The starting design is a 69-residue minibinder whose second strand pairs with a strand of its target, a DUF473 domain-containing protein from Thermococci.

Target: MELPLLSGITRRTLDSILRNPYRTIEIRSARNYLVLERVHEGDLIFLTYESLEDVTKGTEGIIAKVVRIERTHQRIPWEESDEREMSICRVQLRLVGLGRIIEIHEREGVTMVKVREMTHHEISMG

Starting binder: ERYRLFIVAPADKKSPHPYVFIREINSLTKAKAKAEKELKKPNTSVEVKSDGKWYKAEIKDGKLEFIKL

This is the structural model for those sequences.
């Protein structure tokens, strides 16, 4: 199963998803915002603590279903009048499971990962 | 015909993350002009969505091009 990658997700955010498997998070990262522009409600995504440049085969993370995507704009001071709004994405997620990357590909400028769902046994073997 | 520009601007003291700004432009010529203006700013990049396809705006040999992603 090939999933869009959200990288550099803080441990606090990942822990929040694990504790509340039906959780809304706010995405302010430009890279991750752009990934979510290619995603639809109902899609699966893969979230990892690792930064994009550190992601590799064997990287572990969270498999989540996108329940709802809301995009909003926050006003900020800017030099040009019609560029005074920053785009923010709020994503409601449902935890599906834990996974490990087995392949990495790029599609339309987005890092895609082929992921195998992890079992308790596999986690213990490291 | 319709070009949606995603302009990534660098982080500053009001935000620890780069900004994403969205502009919709209905002309290729104007879309390229806007992208070129933004790319002249430091640490700024532009991605473009048009007709369901994604492009990266780049200045190559002094000319702005939309490179399909």
């Amino acid at each position: 199963m090939e999933l869009p990658l959200l990288s550099g997700i803080t441990r606090r955010t990942l822990d929040s998803i694990l504790r509340n498997p039906y959780r809304t998070i706010e995405i302010r990262s430009a890279r991750n915002y752009l990934v979510l522009e290619r995603v639809h409600e109902g899609d699966l995504i893969f979230l990892t603590y690792e930064s994009l440049e550190d992601v590799t085969k064997g990287t572990e993370g969270i498999i989540a279903k996108v329940v709802r995507i809301e995009r909003t704009h926050q006003r900020i001071p800017w030099e040009e009048s019609d560029e005074r709004e920053m785009s923010i994405c709020r994503v409601q997620l449902r935890l599906v499971g834990l996974g490990r990357i087995i392949e990495i590909h790029e599609r339309e400028g987005v890092t895609m990962v082929k992921v195998r769902e992890m079992t308790h046994h596999e986690i213990s073997m490291g | 015909e319709r070009y949606r520009l995603f302009i990534v601007a660098p982080a500053d003291k009001k935000s620890p993350h780069p900004y994403v700004f969205i502009r919709e432009i209905n002309s290729l010529t104007k879309a390229k002009a806007k992208a070129e203006k933004e790319l002249k700013k430091p640490n700024t990049s532009v991605e473009v969505k048009s007709d369901g396809k994604w492009y990266k705006a780049e200045i190559k040999d002094g000319k702005l091009e939309f490179i399909k992603l």

Binder Val20 makes backbone hydrogen bonds with target Ser87, while its neighbours Tyr19 and Phe21 cover target Ile76, Trp78 and Met86. Binder Phe6, Val8, Glu47 and Trp54 face a helical stretch of the target running from Ala30 to Arg38, and binder Leu69 reaches a target loop at Glu108 and Gly109.

Structures and outcomes alike are computed, with no assay behind any of them. Each variant is built on and compared with the template, meaning the best design so far. All mutations are in the binder.

## Variant 1

In this binder, His17→Phe + Ile22→Leu + Glu38→Arg sharply reduces predicted binding. In the template, His17 touches target Arg28, Ile22 lies against target Tyr33 and Ser87, and Glu38 sits near the like charge of target Glu83. Reversing that charge looks attractive on paper, but the variant cannot be placed reliably on the target, and this comparison cannot separate the three mutations.

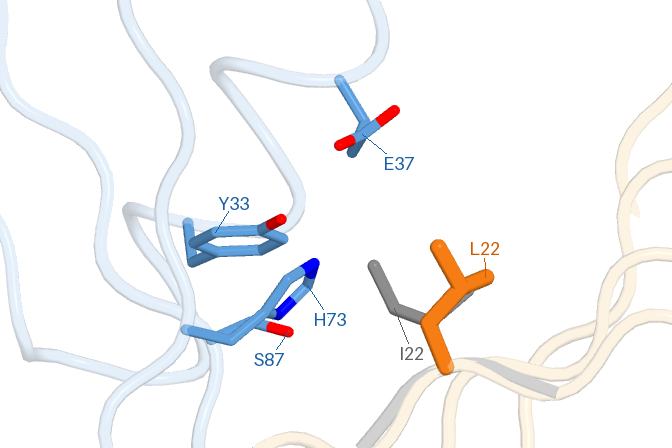
Ile22→Leu overlaid on the template's pose, with the old side chain gray, the new one orange and target Tyr33, Glu37, His73 and Ser87 blue. Each close-up shows one of several predicted models, with close polar atoms joined by dashes; some don't hold up in repeat predictions, and the text doesn't count them.

## Variant 2

With Tyr19→Leu, the binder is predicted to hold the target about as tightly. Leucine keeps contact with target Trp78 and Met86 but loses Ile76, and binder Arg23 lets go of target Asp82 and Glu83. A smaller hydrophobic side chain apparently covers enough of this patch. The template keeps Tyr19.

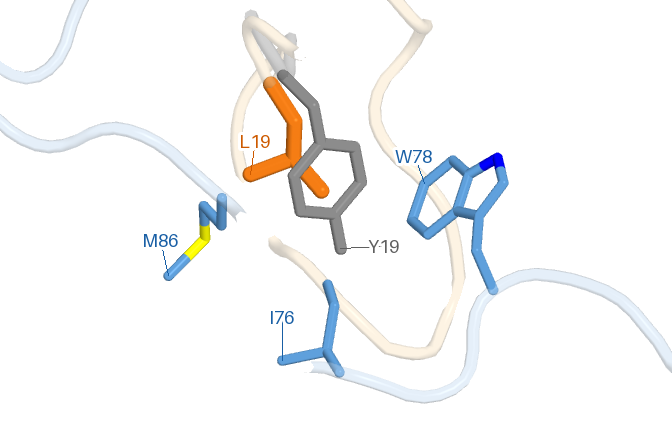
Tyr19→Leu beside target Ile76, Trp78 and Met86.

## Variant 3

Taken together, Phe6→Glu + Arg23→Lys is predicted to disfavor binding. Phe6 rests on target Tyr33, Leu34 and Glu37, while Arg23 hydrogen-bonds to the backbone of target Asp82. No trustworthy complex emerges for the variant. Glutamate plausibly suffers beside an acid and two hydrophobic residues, though lysine may also fail to replace arginine's hydrogen bond.

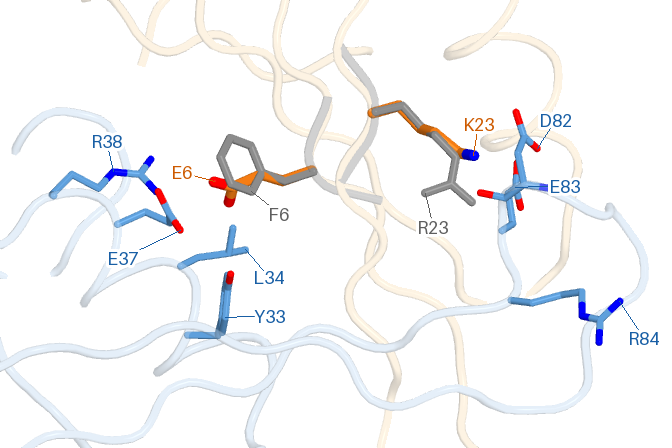
Phe6→Glu + Arg23→Lys overlaid on the template's pose, near target Tyr33, Leu34, Glu37, Asp82 and Glu83.

## Variant 4

The Lys37→His variant is predicted to engage the target more strongly than the template does, and it replaces it. Neither side chain at this position in the binder's helix makes steady contact with the target. Elsewhere, binder Phe21 trades target Trp78, Glu83 and Met86 for Arg84, binder Arg23 gains a hydrogen bond to the backbone of target Glu83, and binder Lys41 approaches the like charge of target Arg84. These mixed shifts do not clearly explain the gain.

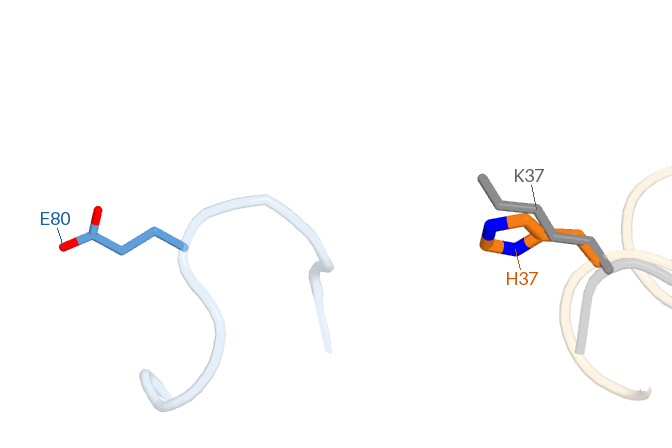
Lys37→His shown with target Glu80.

## Variant 5

Here, Phe6→Leu + Pro18→Gly + Trp54→Tyr boosts predicted binding, and all three are carried forward. Pro18 only grazes target Arg28 and Ala30, whereas Gly18 forms a backbone hydrogen bond with Ala30. Glycine's flexibility, or the amide hydrogen that proline lacks, may allow this.

Leu6 keeps target Leu34 and Glu37 but gives up Tyr33, and Tyr54 keeps only target Arg38. Binder Arg4 gains a salt bridge to target Glu37 and binder Val8 reaches target Leu34, perhaps because smaller neighbours let the sheet settle. No single mutation can take the credit.

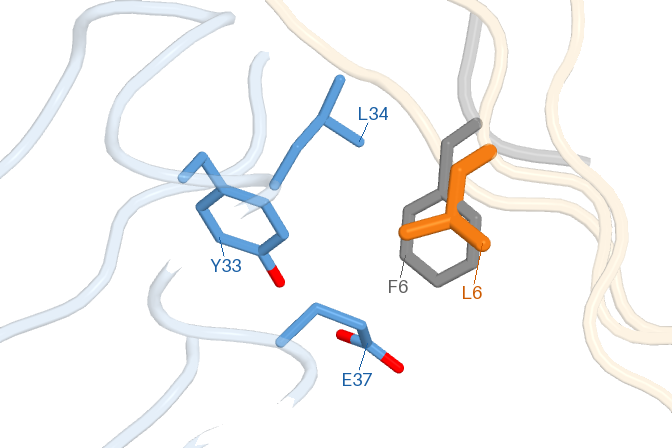
Phe6→Leu beside target Tyr33, Leu34 and Glu37.

## Variant 6

With Arg4→Asn + Lys14→Asp + Glu47→Tyr, the binder is expected to bind far less tightly. Arg4 and Glu47 form salt bridges with target Glu37 and Arg38 respectively, while Lys14 merely brushes target Pro77. The variant's placement is uncertain, but removing both charged partners of the target helix is a likely cause.

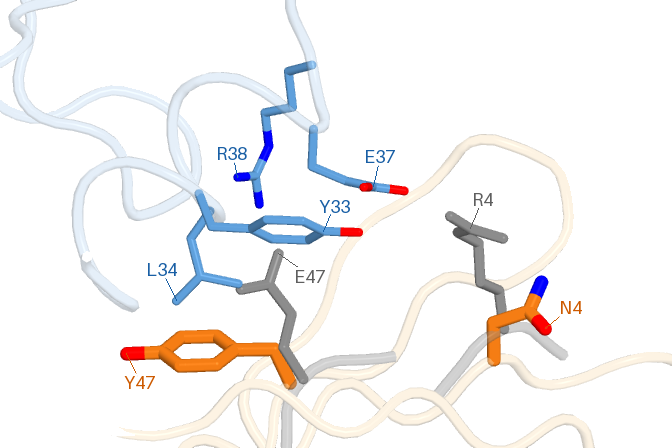
Glu47→Tyr + Arg4→Asn with target Tyr33, Leu34, Glu37 and Arg38.

## Variant 7

As a pair, Tyr19→Gly + Val20→Leu strongly disfavors modelled binding. Tyr19 covers target Ile76 and Met86, and Val20 fits against target Ala30, Tyr33 and Leu34 while pairing with Ser87. The variant finds no dependable binding mode. Glycine removes a side chain and tends to destabilize strands, and leucine may crowd valine's site, so either could be responsible.

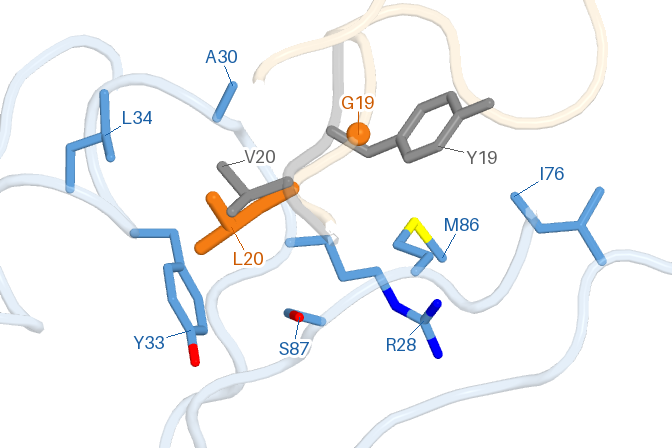
Val20→Leu + Tyr19→Gly overlaid on the template's pose, with target Ala30, Tyr33, Leu34, Ile76, Met86 and Ser87.

## Variant 8

The Arg4→Ser + Val8→Ser variant is computed to engage the target much less strongly than the template does. Serine is too short and uncharged to replace Arg4's salt bridge with target Glu37, and it is a polar substitute for Val8 against target Leu34. Both losses probably matter, though there is no reliable structure to check.

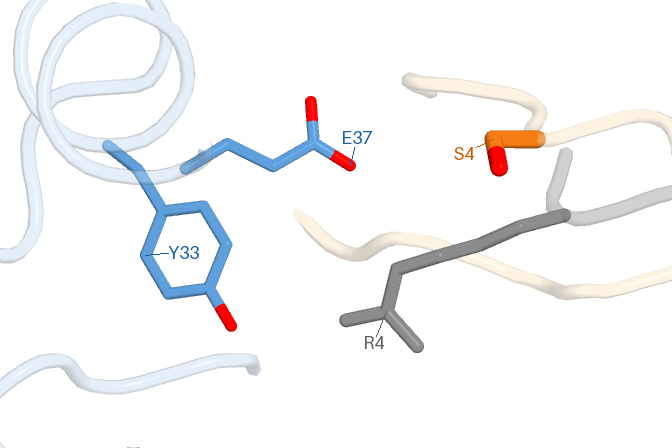
Arg4→Ser beside target Tyr33 and Glu37.

## Variant 9

In this binder, Ala9→Met + Lys41→Arg + Tyr54→Phe leaves predicted binding about the same. Ala9 and Lys41 have no steady partners, whereas Met9 touches target Trp78 and Arg41 forms a salt bridge with target Glu79, albeit near the like charge of target Arg84. Phe54 adds target Glu37 to the existing Arg38 contact. More contacts need not mean a better interface, and the template stays.

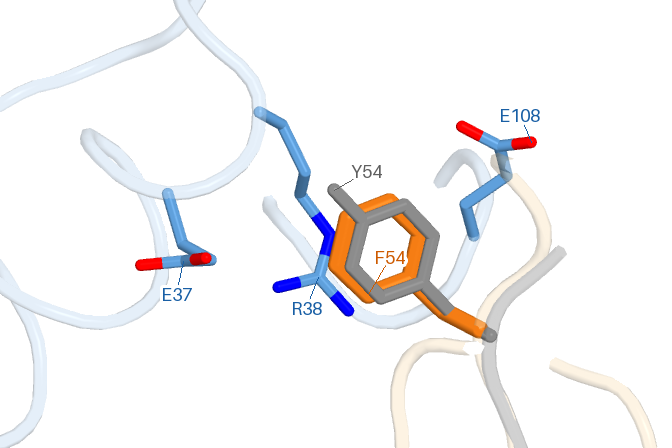
Tyr54→Phe with target Glu37, Arg38 and Glu108.

## Variant 10

With Lys41→Arg + Tyr54→Phe, the binder is predicted to bind more tightly, and this becomes the template. Arg41 again pairs with target Glu79, and Phe54 again spans target Glu37 and Arg38, presumably against the nonpolar stems of their side chains. Their individual shares are unknown.

The only difference from variant 9 is that Ala9 stays. Methionine there therefore seems to cancel the gain, despite reaching target Trp78.

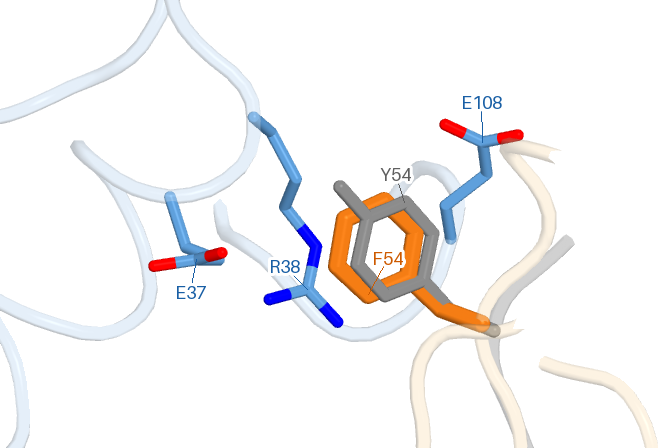
Tyr54→Phe beside target Glu37, Arg38 and Glu108.

## Variant 11

Taken together, Tyr19→Asn + Phe54→Tyr heavily disfavors predicted binding. Asn19 hydrogen-bonds to the backbone of target Glu85 and Ser87 and still touches Met86, but it abandons Ile76 and Trp78. Tyr54 loses target Glu37. Because an earlier template tolerates Tyr54, Asn19 is the stronger suspect: new polar bonds seem a poor exchange for hydrophobic cover.

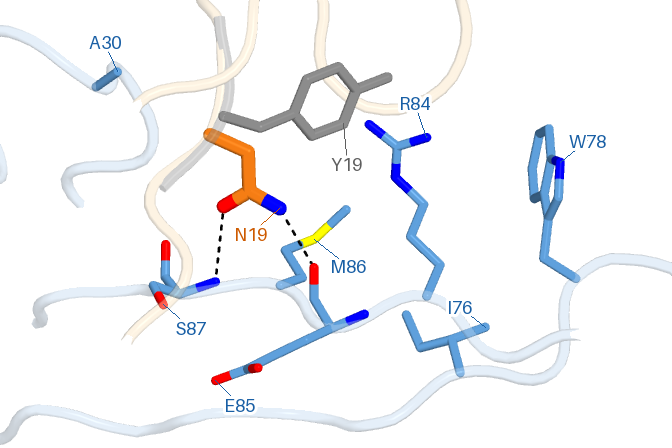
Tyr19→Asn among target Ile76, Trp78, Glu85, Met86 and Ser87.

## Variant 12

The Lys34→Met + Leu69→Gly variant engages the target far less strongly than the template in the prediction. Met34 removes a like-charge approach to target Arg84 but gains no steady contact. Gly69 only skims target Glu108, where leucine lies against both Glu108 and Gly109. Binder Val20 also loses packing and a hydrogen bond with target Ser87. The terminal leucine may act as an anchor, though its effect is not isolated here.

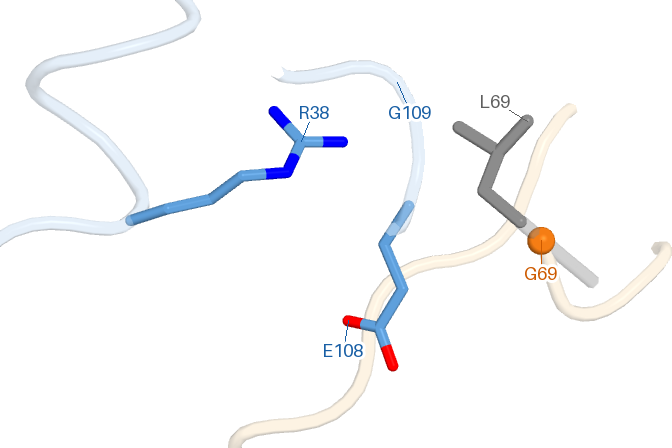
Leu69→Gly near target Arg38, Glu108 and Gly109.

## Variant 13

In this binder, Tyr19→Phe + Phe21→Glu improves predicted binding, and both join the template. Phe19 retains target Ile76, Trp78 and Met86 and adds Arg84. Glu21 gives up Phe21's contacts with those three hydrophobic residues, but forms a salt bridge with target Arg84 and a hydrogen bond to the backbone of target Glu85. Binder Arg23 also gains a salt bridge to that glutamate.

One reading is that a single ring at position 19 covers the patch adequately, freeing position 21 to match the neighbouring charge.

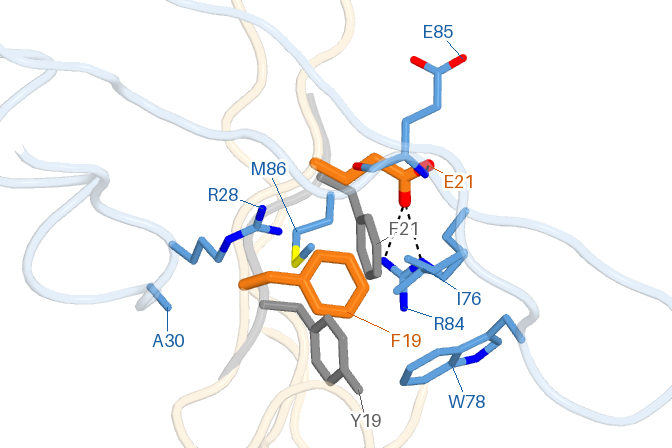
Tyr19→Phe + Phe21→Glu with target Ile76, Trp78, Arg84, Glu85 and Met86.

## Variant 14

With Lys49→Tyr + Leu69→Gln, the binder is expected to bind much less tightly. Tyrosine cannot maintain Lys49's salt bridge with target Glu37, and glutamine puts a polar group where Leu69 meets target Glu108 and Gly109. Either could hurt, and the modelled complex is too uncertain to distinguish them.

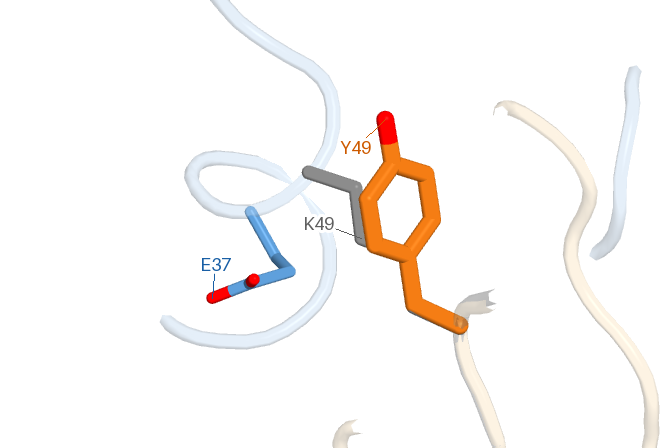
Lys49→Tyr overlaid on the template's pose, beside target Glu37.

## Variant 15

Taken on its own, Leu69→Phe strongly disfavors predicted binding. Leucine nestles against target Glu108 and Gly109, while the phenylalanine variant has no convincing placement. Hydrophobicity alone is apparently insufficient, and the larger, flat ring may not fit this loop.

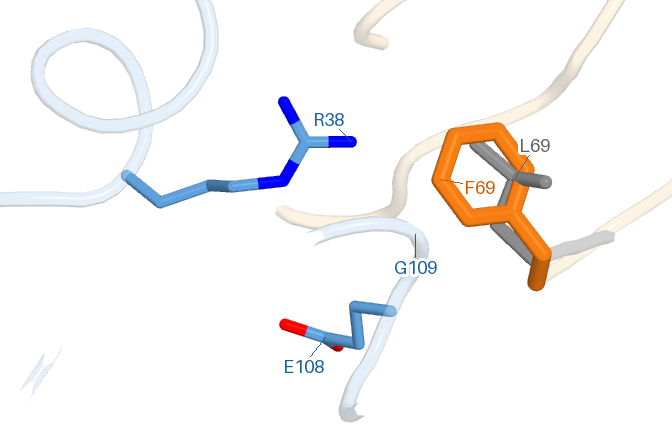
Leu69→Phe overlaid on the template's pose, near target Arg38, Glu108 and Gly109.

## Variant 16

The Ile22→Leu variant is predicted to engage the target far less strongly than the template does. Ile22 now makes only glancing contact with target Tyr33 and Ser87, and the variant cannot be positioned with confidence, so contacts do not explain the drop. Isoleucine's beta-branching may help hold the pairing strand in shape. The same mutation could have contributed to the loss in variant 1.

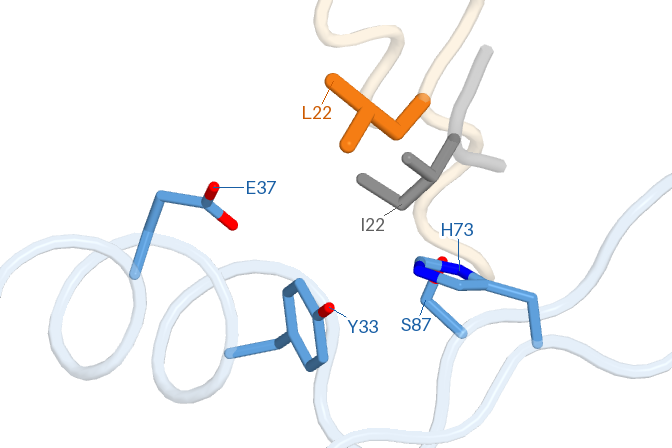
Ile22→Leu with target Tyr33, Glu37, His73 and Ser87.

## The resulting design

The best design is variant 13: ERYRLLIVAPADKKSPHGFVEIREINSLTKAKAKAEHELKRPNTSVEVKSDGKFYKAEIKDGKLEFIKL

Relative to the start, it carries Phe6→Leu + Pro18→Gly + Tyr19→Phe + Phe21→Glu + Lys37→His + Lys41→Arg + Trp54→Phe. Its predicted binding is far better, and its interface is modelled with confidence.

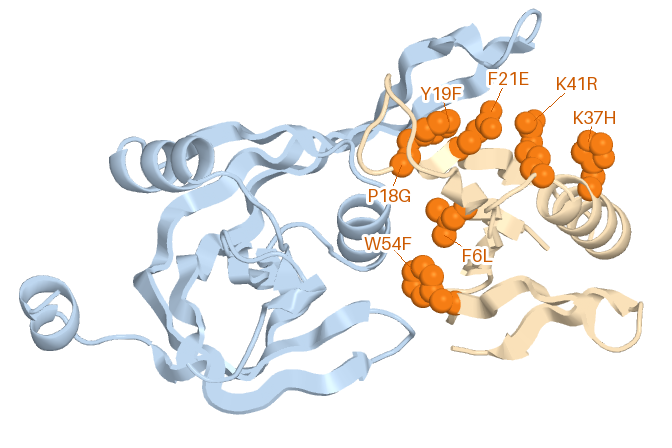
The whole final complex, with the target pale blue, the binder pale orange and side chains that differ from the start as orange spheres.

## What this target wants

The predictions favor a binder strand paired with target Ser87 through Val20, preceded by a loop whose His17 and Gly18 backbones bond to target Ala30. Position 19 needs hydrophobic bulk for target Ile76, Trp78 and Met86: phenylalanine, tyrosine and leucine all serve, while variants containing glycine or asparagine fare badly. Alongside Phe19, binder Glu21 and Arg23 complement target Arg84 and Glu85.

Against the target helix, the favored arrangement combines modest hydrophobic side chains with matched charges. Binder Leu6 and Val8 meet target Leu34, and binder Phe54 spans target Glu37 and Arg38. Binder Arg4 and Lys49 pair with that glutamate, and binder Glu47 with that arginine. The binder's His37 and Arg41 come from improved variants, but their roles are less clear.

The predictions argue against removing those salt bridges or placing polar residues at binder positions 6 and 8, although that evidence comes from combined mutations. The cleanest warnings concern shape: keep binder Ile22, and keep binder Leu69 against the target loop, because even a conservative hydrophobic swap at either position causes a large predicted loss.